Researcher: The target is a nuclear transport factor 2 family protein from Salinispora: METLENADAENFAKLLREDVRVTMPPDPLWIVGRDVFVAVLVAQFDPASPAYFGTWRALPAHANGQPAIAGYVRRPGEAIYRPQVLNVFRIDEGMIAEITAFSPEVFASFNLPDSL

The starting minibinder is: PENDIIEIELKSGEVFKISAKRYKEAAEKAKKAGLSNFLSPDIFAIGASPNYLVLLAVAKSDVSKITVEDEKILKELKKLL

Structure prediction before any mutation:
Amino acid sequence: METLENADAENFAKLLREDVRVTMPPDPLWIVGRDVFVAVLVAQFDPASPAYFGTWRALPAHANGQPAIAGYVRRPGEAIYRPQVLNVFRIDEGMIAEITAFSPEVFASFNLPDSL
Amino acid sequence: PENDIIEIELKSGEVFKISAKRYKEAAEKAKKAGLSNFLSPDIFAIGASPNYLVLLAVAKSDVSKITVEDEKILKELKKLL
Repeated sequence: METLENADAENFAKLLREDVRVTMPPDPLWIVGRDVFVAVLVAQFDPASPAYFGTWRALPAHANGQPAIAGYVRRPGEAIYRPQVLNVFRIDEGMIAEITAFSPEVFASFNLPDSL
Repeated sequence: PENDIIEIELKSGEVFKISAKRYKEAAEKAKKAGLSNFLSPDIFAIGASPNYLVLLAVAKSDVSKITVEDEKILKELKKLL
């Protein structure tokens, strides 16, 4: 079980191709570019940010033969980590070229815990 | 107005299509949640909400053209550039 922090966002960024694309099917949501996605992550991890989600934990996963990370969030004042996003990565030449972000309702289908 | 489509074209030629109805709903949620313009000033971002941070986020310098029939929406989007 892994706890995520702002320093982890910067280290994760090193794995991203500069033109990485982030989508959240079936919703029409796109984030284009490494620097843009890092800004979104920083806003979600920074307690001073209006977009702060809370404390994060991650479990390694696989989906359709691709590496994935199941993200869980514990919101301020809560005791448990609830499912937030399943990020599935397409790797190209050793870099993350695409991230497909699935919503929490898929967790049961992947036999992921419903809390941490 | 219900069938109006926002098209955001990037300098690369890539085009993103977002329904005007979806944009209005997401923009209202973002405003109500206090999430307007909280990302870097270099980022063109629309449609933030508590569950979905953005509908589209790209570098402002990559945006080439915005097309939509609703002139009020067009004016709002151009202010984000």

Where do they meet?

Modeller: Every structure and binding effect here is a prediction, not a measurement. The binder's fourth strand, through Leu55 and Ala57, forms backbone hydrogen bonds with target Trp30 and Val32. Binder Phe16 covers those two residues, and binder Glu14 makes a salt bridge with target Arg21. Binder Leu39, Ile43 and Leu53 lie along the target helix carrying Val36, Val40 and Gln44. Binder Leu35 and Phe38 rest on the target's Pro50–Ala51 loop, while binder Tyr52 meets target Met24 and Leu29.

Researcher: What does p.Ile18Met + p.Leu35Asn + p.Pro50Tyr do?

Modeller: It is predicted to bind worse. The binder's new Tyr50 reaches target Val40, Gln44 and Phe53, but polar Asn35 gives up most of leucine's hold on the target loop, and Met18 loses a faint touch on target Trp30. Binder Tyr52 also leaves target Met24. The losses may outweigh the added ring, and the starting design remains the current lead.

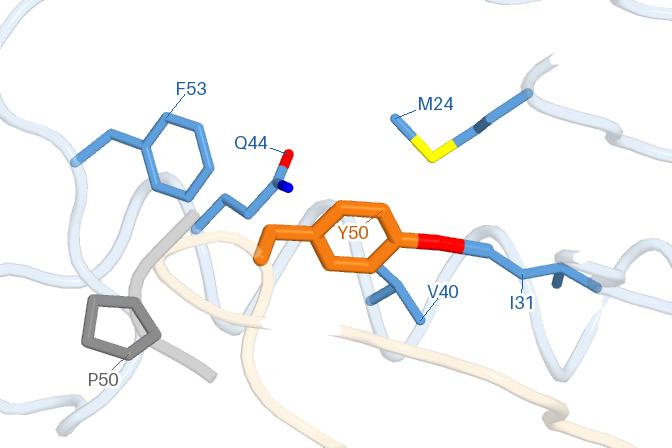
p.Pro50Tyr near target Val40, Gln44 and Phe53, with the old binder laid onto the new pose, the old side chain gray, the new one orange and target residues blue. Dashes in these pictures mark polar contacts in a single prediction; the text goes by what most predictions agree on, which may be fewer bonds.

Researcher: And p.Phe38Leu + p.Val54Phe + p.Ala59Phe?

Modeller: This too is predicted to bind worse. Binder Leu38 keeps phenylalanine's partners, target Ala43, Pro50 and Ala51. Binder Phe54 trades target Ile31 for Val40, binder Phe59 settles against target Asp35 and Val36, and binder Tyr52 again loses target Met24. The contacts point to no single cause.

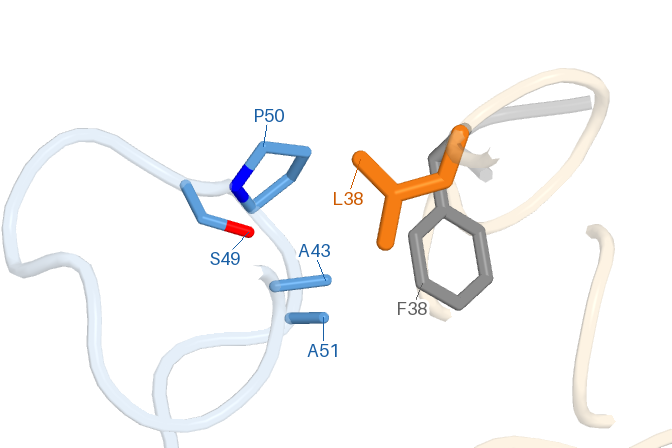
p.Phe38Leu beside target Ala43, Pro50 and Ala51.

Researcher: What about p.Phe16Lys + p.Tyr52Val?

Modeller: It is predicted to bind far worse, with no reliable placement on the target. Binder Phe16 covers target Trp30 and Val32 in the current lead, and binder Tyr52 covers target Met24 and Leu29. Putting a charge on one nonpolar patch and a short side chain on the other plausibly undermines both.

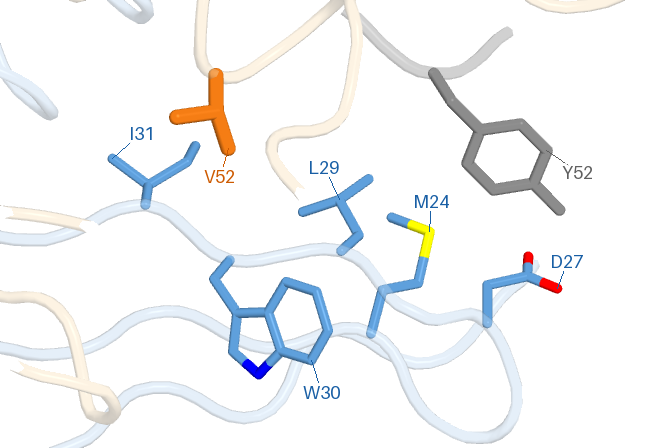
p.Tyr52Val near target Met24 and Leu29, with the variant laid onto the earlier design's pose.

Researcher: The next step is p.Phe38Asn + p.Tyr52Leu + p.Ala57Trp.

Modeller: That is predicted to bind worse. Binder Trp57 keeps its backbone hydrogen bonds and adds target Val40, but the pose moves. Binder Asn38 only grazes target Pro50, binder Leu35 leaves that loop, and binder Leu52 finds no lasting partner. The tryptophan may be too bulky for the space between target strand and helix.

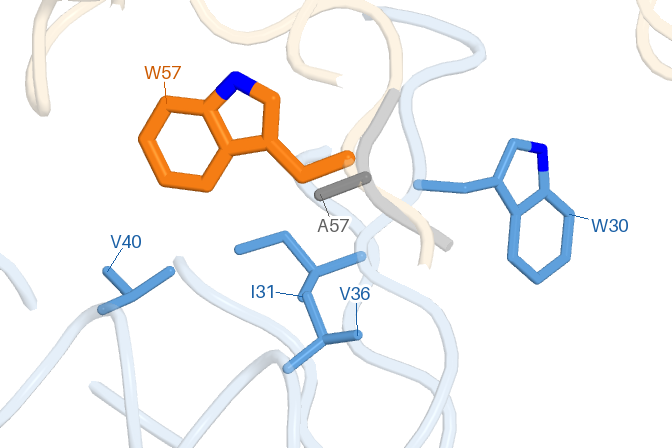
p.Ala57Trp with target Trp30, Ile31, Val36 and Val40.

Researcher: How does p.Phe16Met + p.Phe38Tyr fare?

Modeller: It is predicted to bind about as well, so the current lead stays. Binder Met16 still covers target Trp30 and Val32, and binder Tyr38 keeps target Ala43, Pro50 and Ala51. Both preserve a large, mostly nonpolar surface, which probably explains the tolerance.

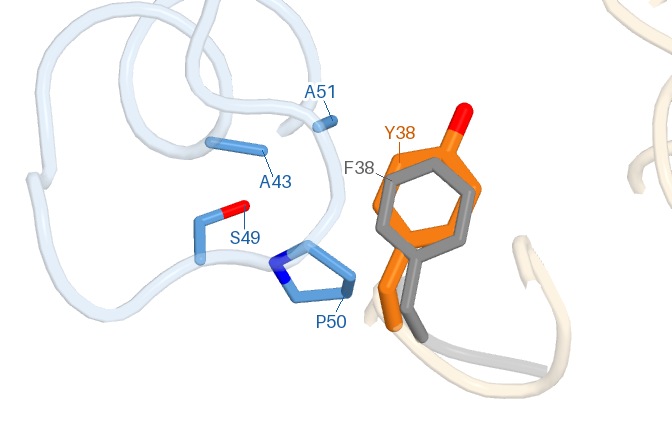
p.Phe38Tyr beside target Ala43, Pro50 and Ala51.

Researcher: And p.Arg22Glu + p.Gly34Ala + p.Ile43Val?

Modeller: The variant is predicted to bind worse. Binder Glu22 lies more fully against target Pro28 than arginine does, and binder Val43 still meets target Val36. However, binder Ala34 and Phe38 both lose touch with target Pro50. A looser hold on that loop could be the cost.

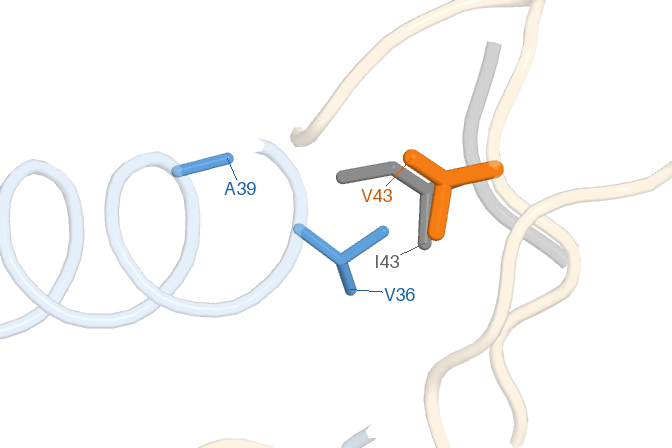
p.Ile43Val near target Val36 and Ala39.

Researcher: What follows from p.Gly34Tyr + p.Leu53Lys + p.Ala57Phe?

Modeller: A design predicted to bind much worse. Binder Lys53 abandons leucine's contacts with target Val40 and Gln44, and binder Tyr34 holds nothing steadily. Binder Phe57 reaches target Val36 and Val40, but the pose shifts, and binder Leu35 and Phe38 lose part of their footing. Again, a ring at binder position 57 accompanies displacement.

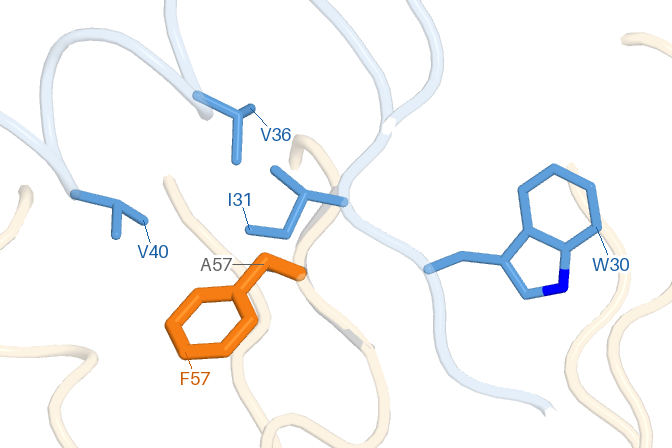
p.Ala57Phe with target Trp30, Ile31, Val36 and Val40.

Researcher: Consider p.Phe38Pro + p.Leu39Met + p.Ala59Phe.

Modeller: It is predicted to bind far worse. Binder Pro38 loses all of phenylalanine's contacts, and the binder repositions. Its Met39 keeps target Val40 and adds Ala51, while its Phe59 meets target Asp35 and Val36. These gains apparently cannot offset the missing ring, and proline may also distort the binder's loop.

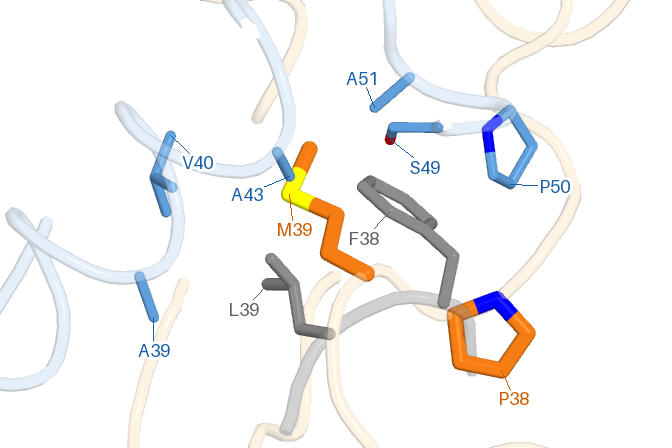
p.Phe38Pro + p.Leu39Met near target Val40, Ala43, Pro50 and Ala51.

Researcher: What about p.Leu35Val + p.Phe38Thr?

Modeller: The pair is predicted to bind worse. Both shorter side chains merely brush the target's Pro50–Ala51 loop, even though binder Ser36 gains a backbone hydrogen bond to target Pro50. That loop seems to need side chains long enough to cover it.

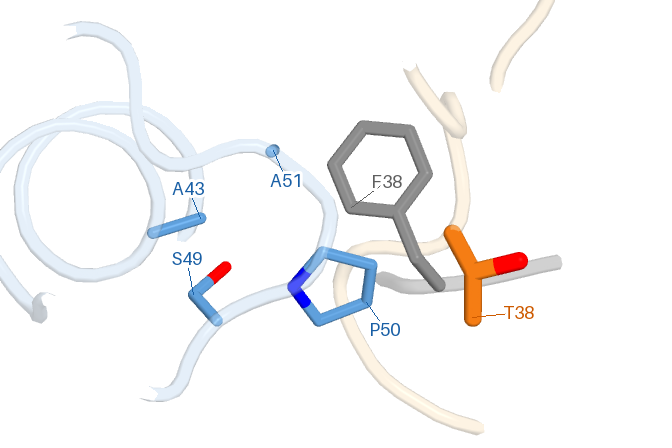
p.Phe38Thr beside target Ala43, Pro50 and Ala51.

Researcher: And p.Phe38Arg + p.Leu39Met + p.Ile43Tyr?

Modeller: This is predicted to bind far worse, and no dependable pose emerges. In the current lead, these positions cover target Val36, Val40, Ala43 and the nearby loop. That nonpolar surface probably suits arginine poorly, and tyrosine may crowd the helix, but the effects cannot be separated.

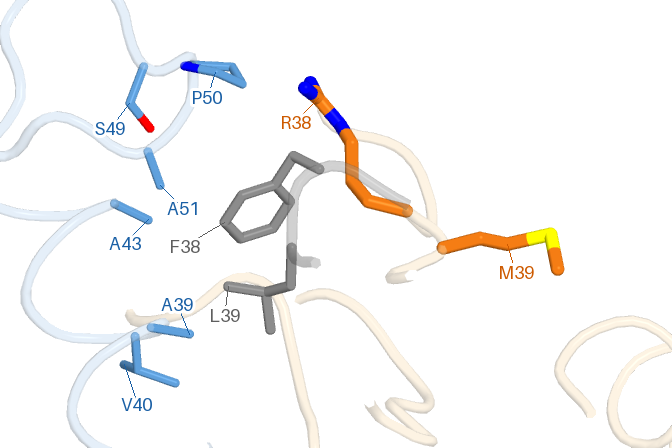
p.Phe38Arg + p.Leu39Met near target Val40, Ala43 and Pro50, with the variant laid onto the earlier design's pose.

Researcher: What does p.Tyr52Phe + p.Leu56Ile do?

Modeller: It is predicted to bind better and becomes the current lead. Binder Phe52 keeps target Met24 and Leu29 and also reaches Ala101. Dropping the hydroxyl may let the ring sit more comfortably in this nonpolar pocket. Binder Ile56 stays on target Trp30, which gains packing from binder Ile8 and Leu10 and a hydrogen bond from binder Glu14, although binder Phe16 leaves target Val32. Either change could be responsible.

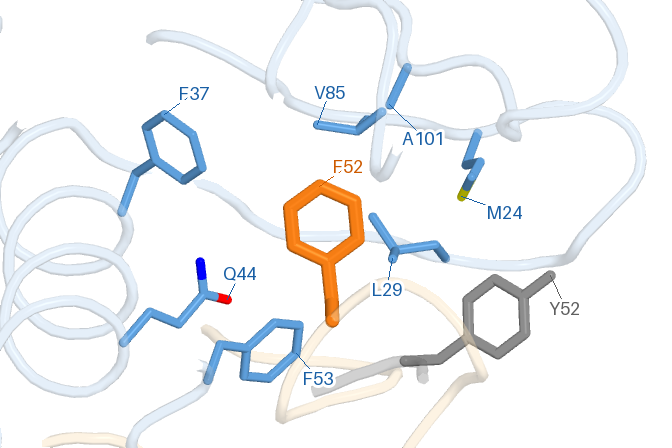
p.Tyr52Phe among target Met24, Leu29, Val85 and Ala101.

Researcher: From there, p.Asp4Glu + p.Asn51Phe + p.Leu53Pro?

Modeller: The result is predicted to bind better, and all three changes enter the current lead. Like asparagine, binder Phe51 meets target Met24 and hydrogen-bonds with Gln84, but its ring extends to target Ser103 and Pro104. Binder Pro53 retains target Val40, Gln44 and Ala51, exchanging target Ala43 for Phe53. The ring covers more surface, and proline may steady the binder's loop. Binder position 4 has no stable contact before or after.

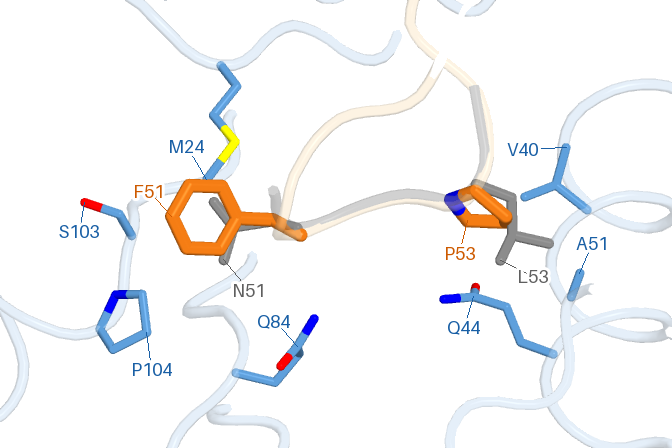
p.Asn51Phe + p.Leu53Pro with target Met24, Val40, Gln44, Gln84 and Pro104.

Researcher: Then p.Pro50Leu + p.Phe51Met + p.Ala57Tyr?

Modeller: That is predicted to bind much worse. Binder Leu50 meets target Val40 and Gln44, and binder Met51 moves from target Met24, Ser103 and Pro104 to Phe53 and Gln84. Both positions lose their backbone hydrogen bonds to target Gln84. Binder Tyr57 adds target Val40, but the pose shifts, as with the other rings there, and target Trp30 loses its contacts with binder Ile8, Leu10 and Glu14.

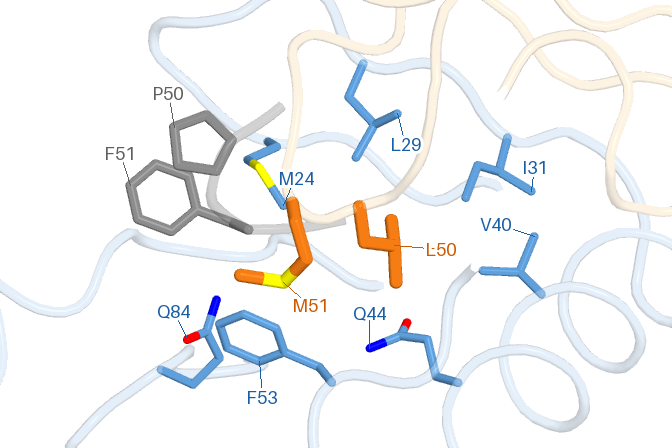
p.Pro50Leu + p.Phe51Met with target Met24, Val40, Gln44, Phe53 and Gln84.

Researcher: How about p.Lys17Arg + p.Ile43Ala?

Modeller: It is predicted to bind far worse, with no trustworthy pose. Binder Lys17 has no steady partner in the current lead, whereas binder Ile43 rests on target Val36. Truncating the isoleucine is the likelier cause, perhaps through the binder's own packing too.

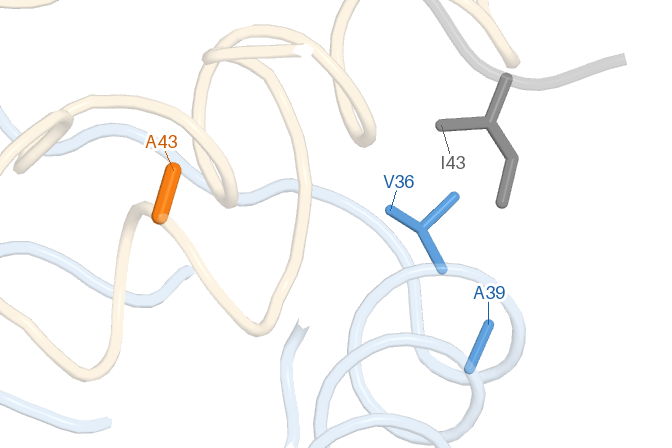
p.Ile43Ala near target Val36 and Ala39, with the variant laid onto the earlier design's pose.

Researcher: And p.Phe51Asn + p.Pro53Leu?

Modeller: This reversal is predicted to bind far worse. Binder Asn51 loses target Ser103 and Pro104, binder Leu53 keeps proline's partners, and binder Ile8 slips off target Trp30. Because binder Glu4 remains, the earlier gain appears to belong to Phe51 and Pro53, though their shares are unresolved.

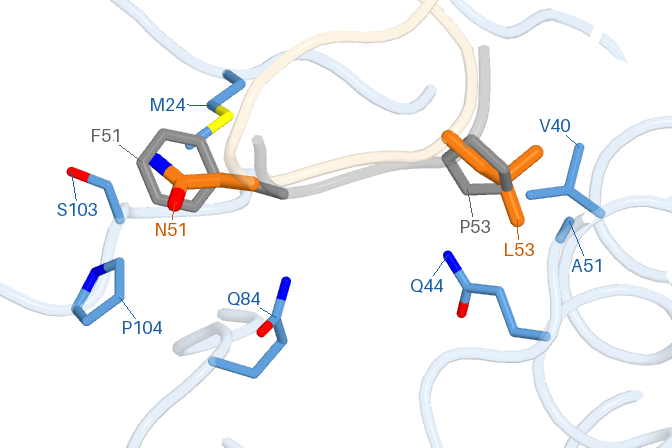
p.Phe51Asn + p.Pro53Leu with target Met24, Val40, Gln44, Ser103 and Pro104.

Researcher: What about p.Phe16Pro + p.Leu39Arg + p.Pro53Thr?

Modeller: It is predicted to bind much worse, in a shifted pose. Binder Arg39 and Thr53 both lose the target helix around Val40, while binder Pro16 keeps target Trp30 but loses Pro28. Polar side chains probably suit that helix face badly, and proline may disrupt the binder's second strand.

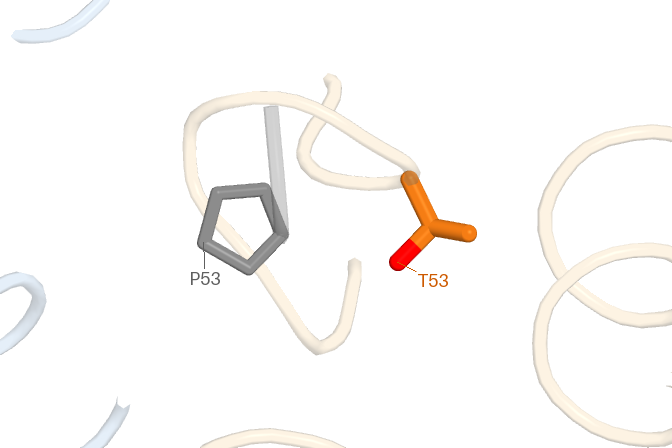
p.Pro53Thr, with the old binder laid onto the new pose and no target residue close enough to draw.

Researcher: Which design comes out best?

Modeller: The one carrying p.Asp4Glu + p.Asn51Phe + p.Tyr52Phe + p.Leu53Pro + p.Leu56Ile. It has a confidently modelled interface and is predicted to bind far better than the start: PENEIIEIELKSGEVFKISAKRYKEAAEKAKKAGLSNFLSPDIFAIGASPFFPVLIAVAKSDVSKITVEDEKILKELKKLL

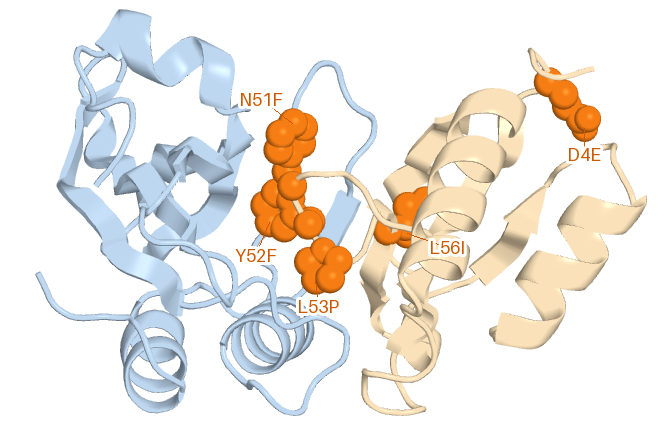
The final complex, with the target pale blue, the binder pale orange and side chains that differ from the start as orange spheres.

Researcher: So what does this target want from a binder?

Modeller: The predictions favor a strand paired with target Trp30 and Val32, with nonpolar binder residues at 8, 10, 16 and 56 around the tryptophan. They favor a binder loop of Pro50, Phe51, Phe52 and Pro53: its backbone bonds to target Gln84, its rings cover target Met24, Leu29, Ala101 and Pro104, and Pro53 rests on target Val40 and Gln44. The target's helix and Pro50–Ala51 loop appear best served by binder Leu35, Leu39, Ile43 and an aromatic residue at 38.

Although the changes come in groups, the predictions argue against rings at binder position 57, shorter side chains at 35, 38, 43 and 52, and charges at 16, 38, 39 and 53. Extra contacts seem to help only when the existing pose survives.